The target is a bacterial YCII-related domain-containing protein.

Target sequence: MADSGPAGLRSAPVSYFAVFREAGPAWEDGKGAFSQPAVNEHAAYISALADEGVVVFAGPLAGSEQGRIRVLLIADAEDENTIHACLAEDPWQRTNRIVTTSVEPWHLFVGAERLAAVHDIRA

Starting minibinder sequence: GKKRELRRLLFGIYREAKREGMSLQSFLWSIFFEVLRFLKRNFEDEEQKERLVDTMREHLRRIEEKGRVEEEDIERMAESLAKII

The predicted pose of the binder on its target:
Amino acid sequence: MADSGPAGLRSAPVSYFAVFREAGPAWEDGKGAFSQPAVNEHAAYISALADEGVVVFAGPLAGSEQGRIRVLLIADAEDENTIHACLAEDPWQRTNRIVTTSVEPWHLFVGAERLAAVHDIRA
Amino acid sequence: GKKRELRRLLFGIYREAKREGMSLQSFLWSIFFEVLRFLKRNFEDEEQKERLVDTMREHLRRIEEKGRVEEEDIERMAESLAKII
């Protein structure tokens, strides 16, 4: 009774974007991520987006060990276009070493309390 | 100081990765981003930070090419970074 949200719904899900990225045409095959040109600049850019709160999580998906990187990135931004604009300025994306293959709304219904726990540990 | 703190960070990540069976790529990126965060918080000299990042990157590249990480790799990285700090 007292836990009713707006319009009688349960608490609204936390709304993020699920972003998938993978090695692009300029990825140097046979070389790992740390042998690719501009890896320092790429990491610094992603770190800056994380500092700004645009990147909430990011990490390589399974299978990246076999050569070509695949990434899941969870973003917090006003809309899909903002995310595309931010990621377009990634040094690796500018040079087609990584491409963004999808940006989709992602509603966190289950497990939001675990996100808060991770945040507190880091703080 | 900062040399000892960075060394503890590197070995802490290594031990956790070993205990949890973390993939090599996840480990290497964990090191990279945690060290970036450490440098942002503890250093103001941009040129020094750039040297530290590039030195770390080269160690990570070598470990990546080897295909596995050993405690000795972490020791060598910590020693190299300590020379710049």

Everything said here about structures and binding comes from computed predictions rather than measurements.

The first variant is Gly1Ser, at the binder's N-terminus, where the glycine makes no lasting contact with the target. Predicted binding is essentially unchanged. The serine also stays clear of the target, and the starting sequence remains the working design.

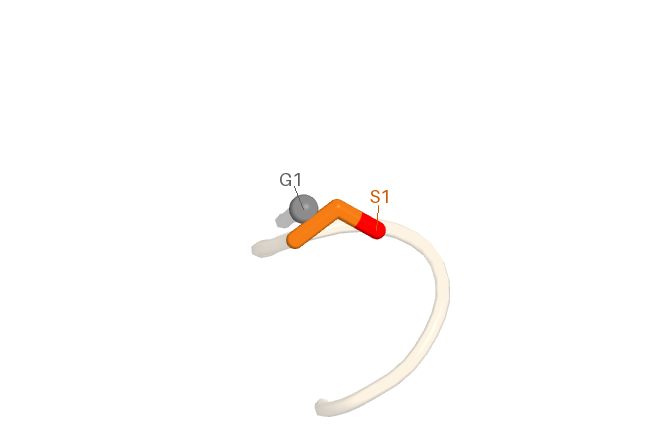
Gly1Ser, with no target residue near enough to draw; close-ups show old side chains in gray, new ones in orange and target residues in blue. Throughout, dashed lines are the polar contacts of just the one model drawn; the text counts only contacts that most of the models share.

In Leu24Met+Glu64Ala, the original leucine has no steady partner, while the glutamate, on binder helix 3, rests against target Gly32 and Phe34 and hydrogen-bonds to the backbone of Ala33 and Phe34. The modelled interface deteriorates. Neither new residue engages the target. Binder Gln25 gains contacts with target Pro60 and Glu65, but binder Trp29 loses target Trp92, and binder Lys40 loses its hydrogen bond to target Ser47. Removing the glutamate's backbone bonds is the likeliest cause, though the changes are not separated.

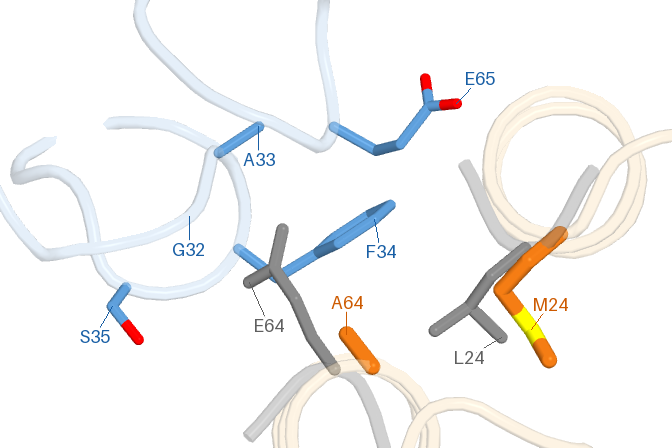
Leu24Met+Glu64Ala beside target Gly32, Ala33, Phe34, Ser35 and Glu65.

Phe32Tyr+Phe33Met alters neighbors on binder helix 2. Phe32 lies against target Phe34, Asn40 and Ala43, and Phe33 covers target Ala43, Ile46 and Ser47. Predicted binding is reduced. Tyr32 keeps Phe34 and Ala43 and hydrogen-bonds to Asn40, but Met33 only grazes Ala43 and Ser47. The lost packing at position 33 may outweigh the new bond, or the hydroxyl may itself be a poor fit.

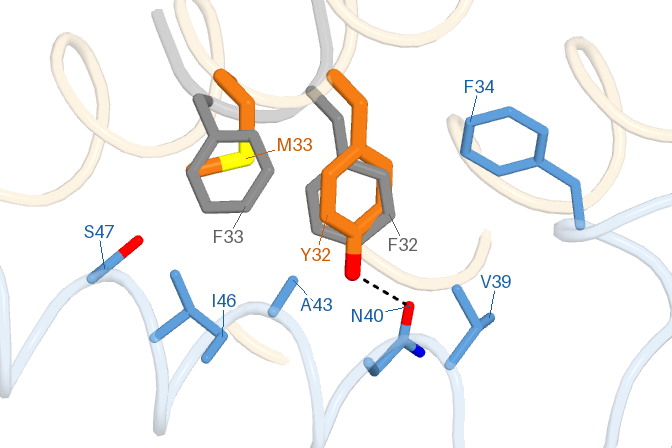
Phe32Tyr+Phe33Met with target Phe34, Asn40, Ala43, Ile46 and Ser47.

Next comes Trp29Phe+Val53His. The tryptophan, on helix 2, nestles among target Ala33, Phe34, Val39, Pro60 and Trp92, and the valine, on helix 3, touches target Asn40. The modelled interface deteriorates severely, and the binder can no longer be placed reliably. A smaller ring may underfill the tryptophan's hydrophobic pocket, and histidine may crowd Asn40; either could be responsible.

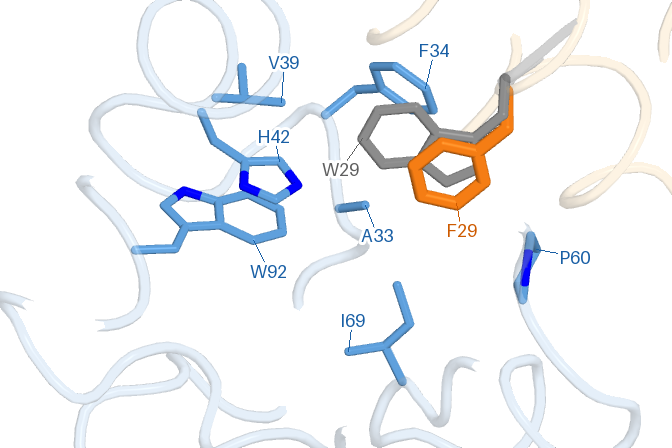
Trp29Phe among target Ala33, Phe34, Val39, Pro60 and Trp92.

Leu24Tyr+Leu28Phe puts aromatic rings early in helix 2, where Leu24 has no stable target contact and Leu28 leans on target Phe34. Predicted binding is greatly reduced. Phe28 still meets Phe34, and Tyr24 just brushes target Glu65. The added bulk may disturb how the helix sits, but the contacts show no clear cause.

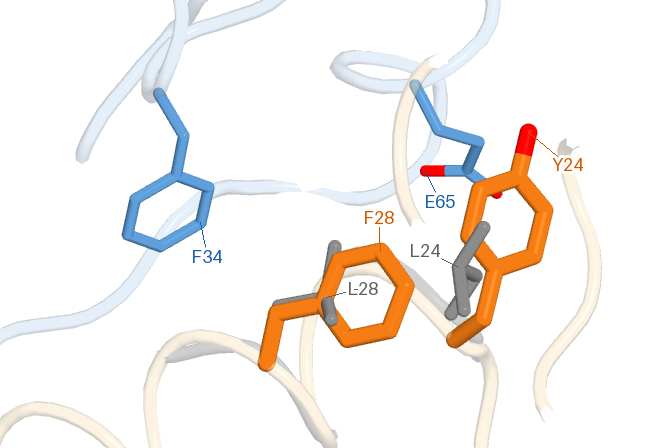
Leu24Tyr+Leu28Phe near target Phe34 and Glu65.

Arg57Tyr replaces a helix 3 arginine that lies along target Val39 and Asn40. The result is a large reduction in predicted binding, with no dependable position for the binder. Arginine offers a flexible chain with a polar tip, and a rigid ring probably cannot follow this partly polar surface in the same way.

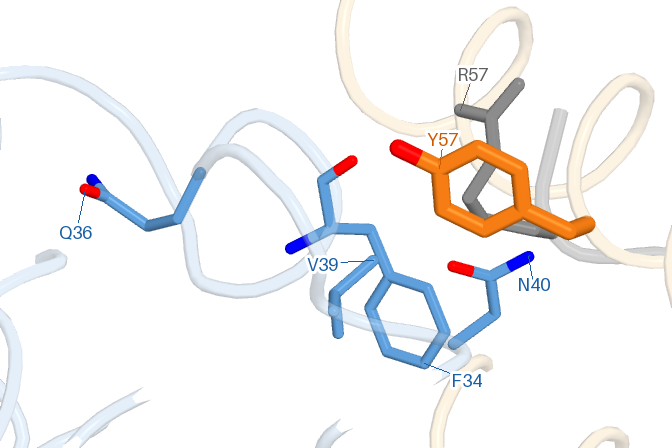
Arg57Tyr with target Phe34, Gln36, Val39 and Asn40.

Val53Gln changes only the valine that touches target Asn40. The modelled interface deteriorates sharply. The glutamine still touches Asn40 and even hydrogen-bonds to its backbone, but binder Arg57 loses its contact with that residue. This suggests that a longer side chain at position 53 disrupts the surrounding fit by more than a hydrogen bond repays.

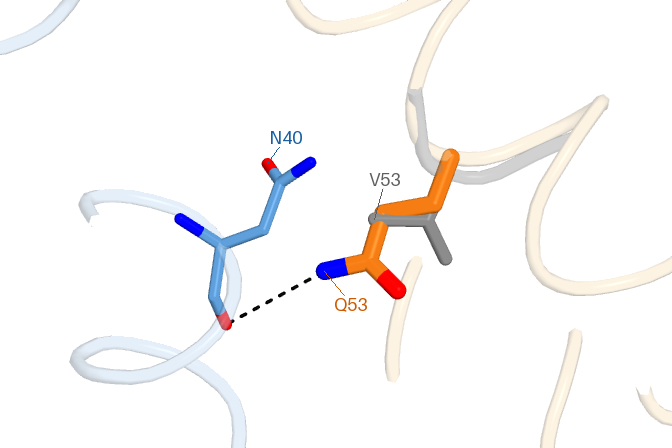
Val53Gln next to target Asn40.

Arg8Glu+Phe32Arg reverses a charge on helix 1, away from the interface, and replaces the ring lying against target Phe34, Asn40 and Ala43. Predicted binding is strongly reduced, and no reliable complex emerges. Burying a charge against Phe34 and Ala43 is the more plausible cause, although a contribution from Glu8 cannot be excluded.

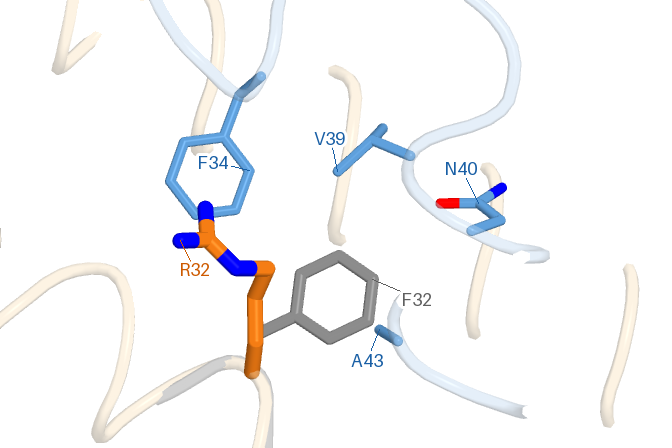
Phe32Arg, overlaid on the working design's pose, with target Phe34, Val39, Asn40 and Ala43.

Trp29Ile+Lys40His involves the pocket-filling tryptophan and a helix 2 lysine that hydrogen-bonds to target Ser47 and forms a salt bridge with Asp51. Here the modelled interface deteriorates badly. Ile29 reaches only target Pro60, His40 holds nothing steadily, and binder Phe33 slips off target Ser47. Isoleucine seems too small for the pocket, and histidine too short and too weakly charged to replace lysine, but their shares of the loss are unknown.

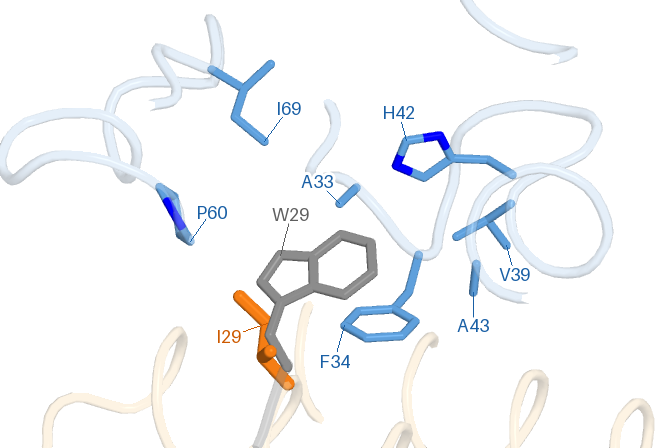
Trp29Ile among target Ala33, Phe34, Val39, Pro60 and Ile69.

Leu28Tyr again replaces the leucine resting on target Phe34, this time alone. Predicted binding is reduced. The tyrosine keeps that contact, and binder Gln25 picks up target Pro60 and Ser64, so lost contacts do not explain the result. As with phenylalanine, a ring may simply be the wrong shape here.

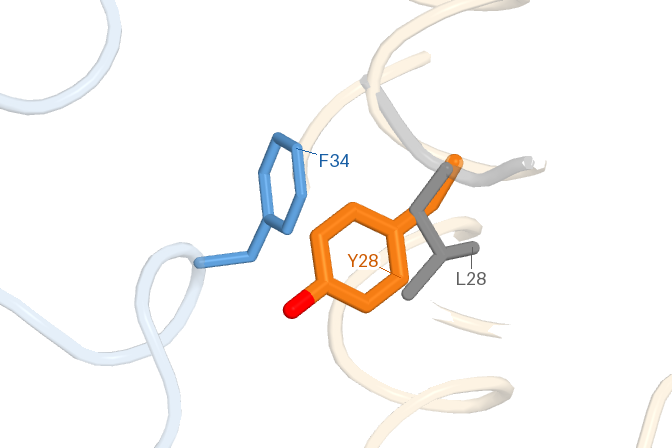
Leu28Tyr against target Phe34.

Arg37Met removes a positive charge on helix 2 that sits close to the target's like-charged Arg122. The modelled interface deteriorates. Methionine makes only glancing contact with target Ser47. Removing an apparent repulsion would be expected to help, and the contacts leave the loss unexplained.

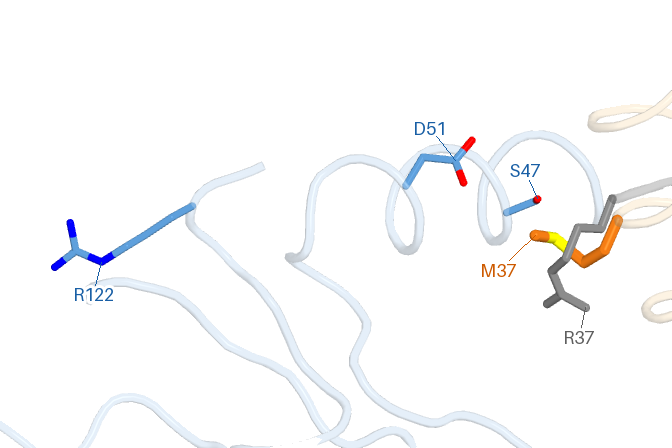
Arg37Met with target Ser47, Asp51 and Arg122.

Leu28Ile swaps the leucine beside target Phe34 for its isomer. This leaves predicted binding reduced, although the contact with Phe34 persists. Isoleucine branches closer to the backbone and suits helices less well. Together with the aromatic variants, this suggests that leucine's particular shape matters more than hydrophobicity alone.

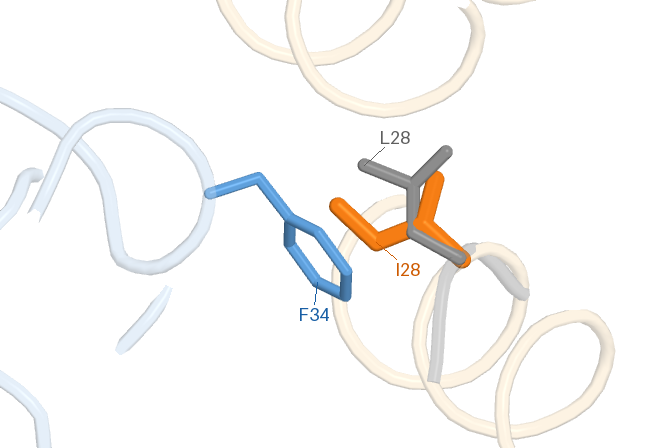
Leu28Ile against target Phe34.

Phe32Met puts a flexible side chain in place of the ring touching target Phe34, Asn40 and Ala43. Predicted binding is greatly improved, and this variant becomes the working design. Methionine keeps Phe34 and Ala43 but no longer presses on Asn40. A slimmer nonpolar chain probably fits this spot with less crowding, which is consistent with the poorer results of the variants containing bulky tyrosine or charged arginine.

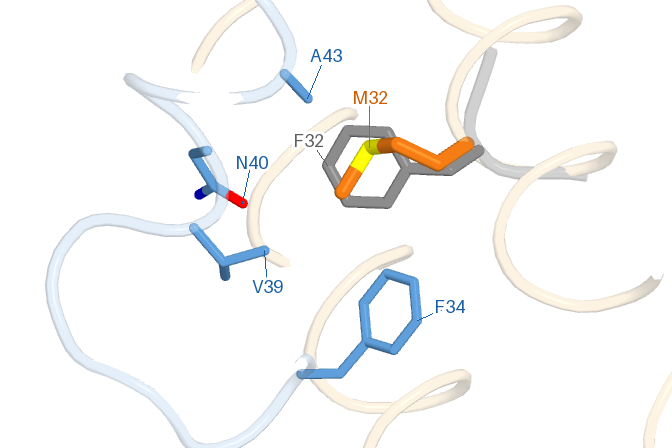
Phe32Met with target Phe34, Val39, Asn40 and Ala43.

With Met32 in place, Val53Leu+Arg57Met changes the valine touching target Asn40 and the arginine lying along Val39 and Asn40. The modelled interface deteriorates markedly. Leu53 loses the target, while Met57 spreads over target Phe34, Val39, Asn40 and Ala43, and binder Glu64 gains a hydrogen bond to the backbone of target Ser35. Wider contact is evidently not enough. Leucine may be too large at 53, as histidine and glutamine may have been, or position 57 may need arginine's polar tip.

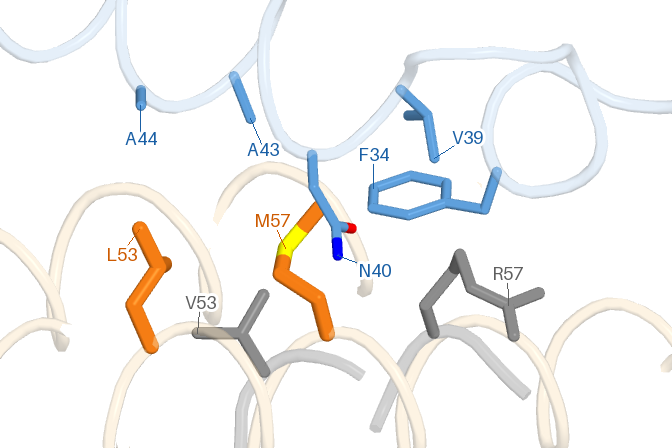
Val53Leu+Arg57Met with target Phe34, Val39, Asn40, Ala43 and Ala44.

Glu64Lys reverses the charge of the residue that touches target Gly32 and hydrogen-bonds to the backbone of Ala33 and Phe34. Predicted binding is drastically reduced, and the binder's placement becomes uncertain. A carboxylate can accept hydrogen bonds from backbone NH groups, which neither lysine nor alanine can do with its side chain. That probably makes this glutamate an anchor.

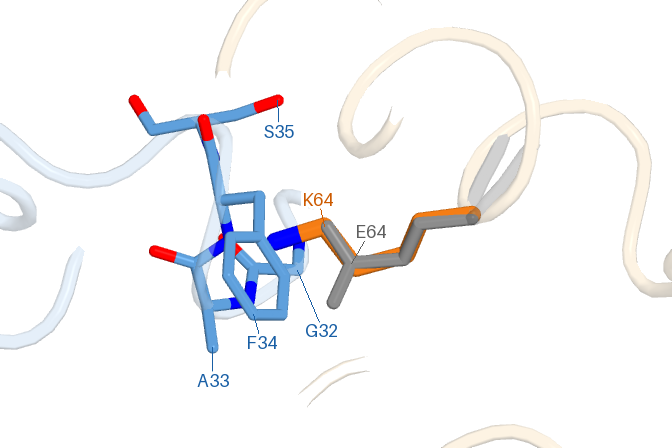
Glu64Lys, overlaid on the working design's pose, with target Gly32, Ala33, Phe34 and Ser35.

Asp54Tyr replaces a helix 3 aspartate that hydrogen-bonds to target Asn40. The modelled interface deteriorates. Tyrosine only skims Asn40, and binder Arg57 forms new hydrogen bonds to the backbone of target Phe34 and Gln36. These apparently do not make up for losing a short polar partner for the asparagine.

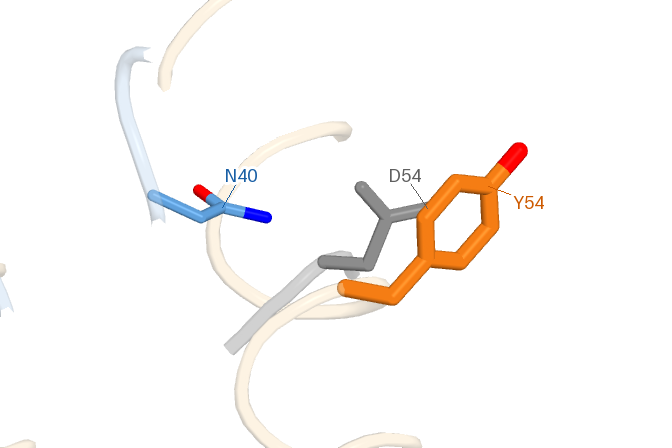
Asp54Tyr beside target Asn40.

In Ser23Thr+Glu79Arg, the serine, in the loop before helix 2, touches and hydrogen-bonds to target Glu65, while the glutamate, on helix 4, has no steady target contact. Predicted binding is improved, and both changes enter the working design. Thr23 keeps the serine's interactions, and Arg79 stays off the target. Threonine's methyl group might steady the loop, or the charge reversal might act indirectly, but the contacts do not show which change helps.

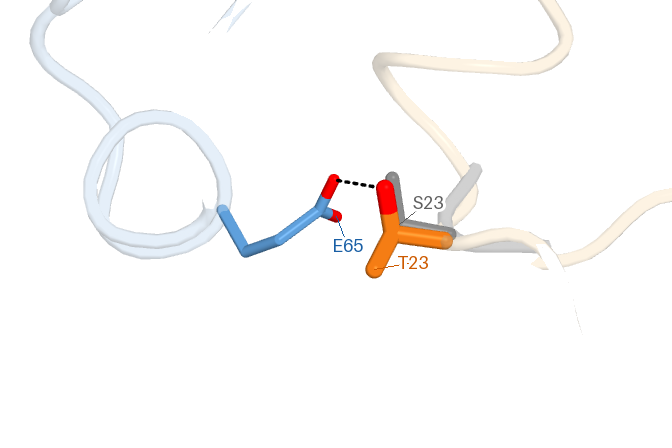
Ser23Thr beside target Glu65.

The best design overall carries Ser23Thr+Phe32Met+Glu79Arg. Its complex is confidently modelled, and its predicted binding is greatly improved over the start.

Final sequence: GKKRELRRLLFGIYREAKREGMTLQSFLWSIMFEVLRFLKRNFEDEEQKERLVDTMREHLRRIEEKGRVEEEDIERMARSLAKII

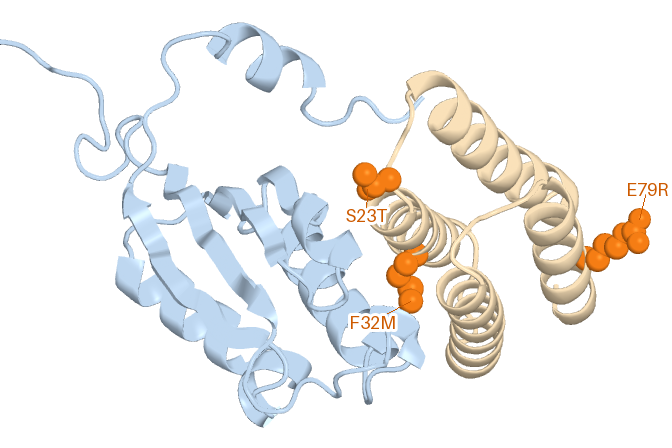
The whole final complex, with the target in pale blue, the binder in pale orange and side chains that differ from the start as orange spheres.

For this target, the predictions favor a hydrophobic core presented by binder helices 2 and 3. Trp29 fills the pocket lined by target Ala33, Phe34, Val39, His42, Pro60, Ile69 and Trp92. Binder Leu28, Met32, Leu60 and Arg61 surround target Phe34, while binder Phe33 and Leu36 cover target Ala43, with Phe33 extending to Ile46 and Ser47. The clearest gain comes from a flexible, nonpolar side chain at position 32.

Around this core, the predictions favor well-matched polar partners: Glu64 for the backbone of target Ala33 and Phe34, Lys40 for target Ser47 and Asp51, and a hydroxyl at position 23, together with Gln25, for target Glu65. Target Asn40 is best met by a small Val53, a hydrogen-bonding Asp54 and a long Arg57.

They disfavor rings or isoleucine at binder position 28, larger residues at 53, tyrosine at 54 or 57, methionine for Arg37, and loss of the carboxylate at 64. Shrinking Trp29, replacing Phe33 or Lys40, and putting a charge at 32 also look unfavorable, though each appears only alongside another change. Throughout, the fit of a side chain seems to matter more than whether it adds contacts.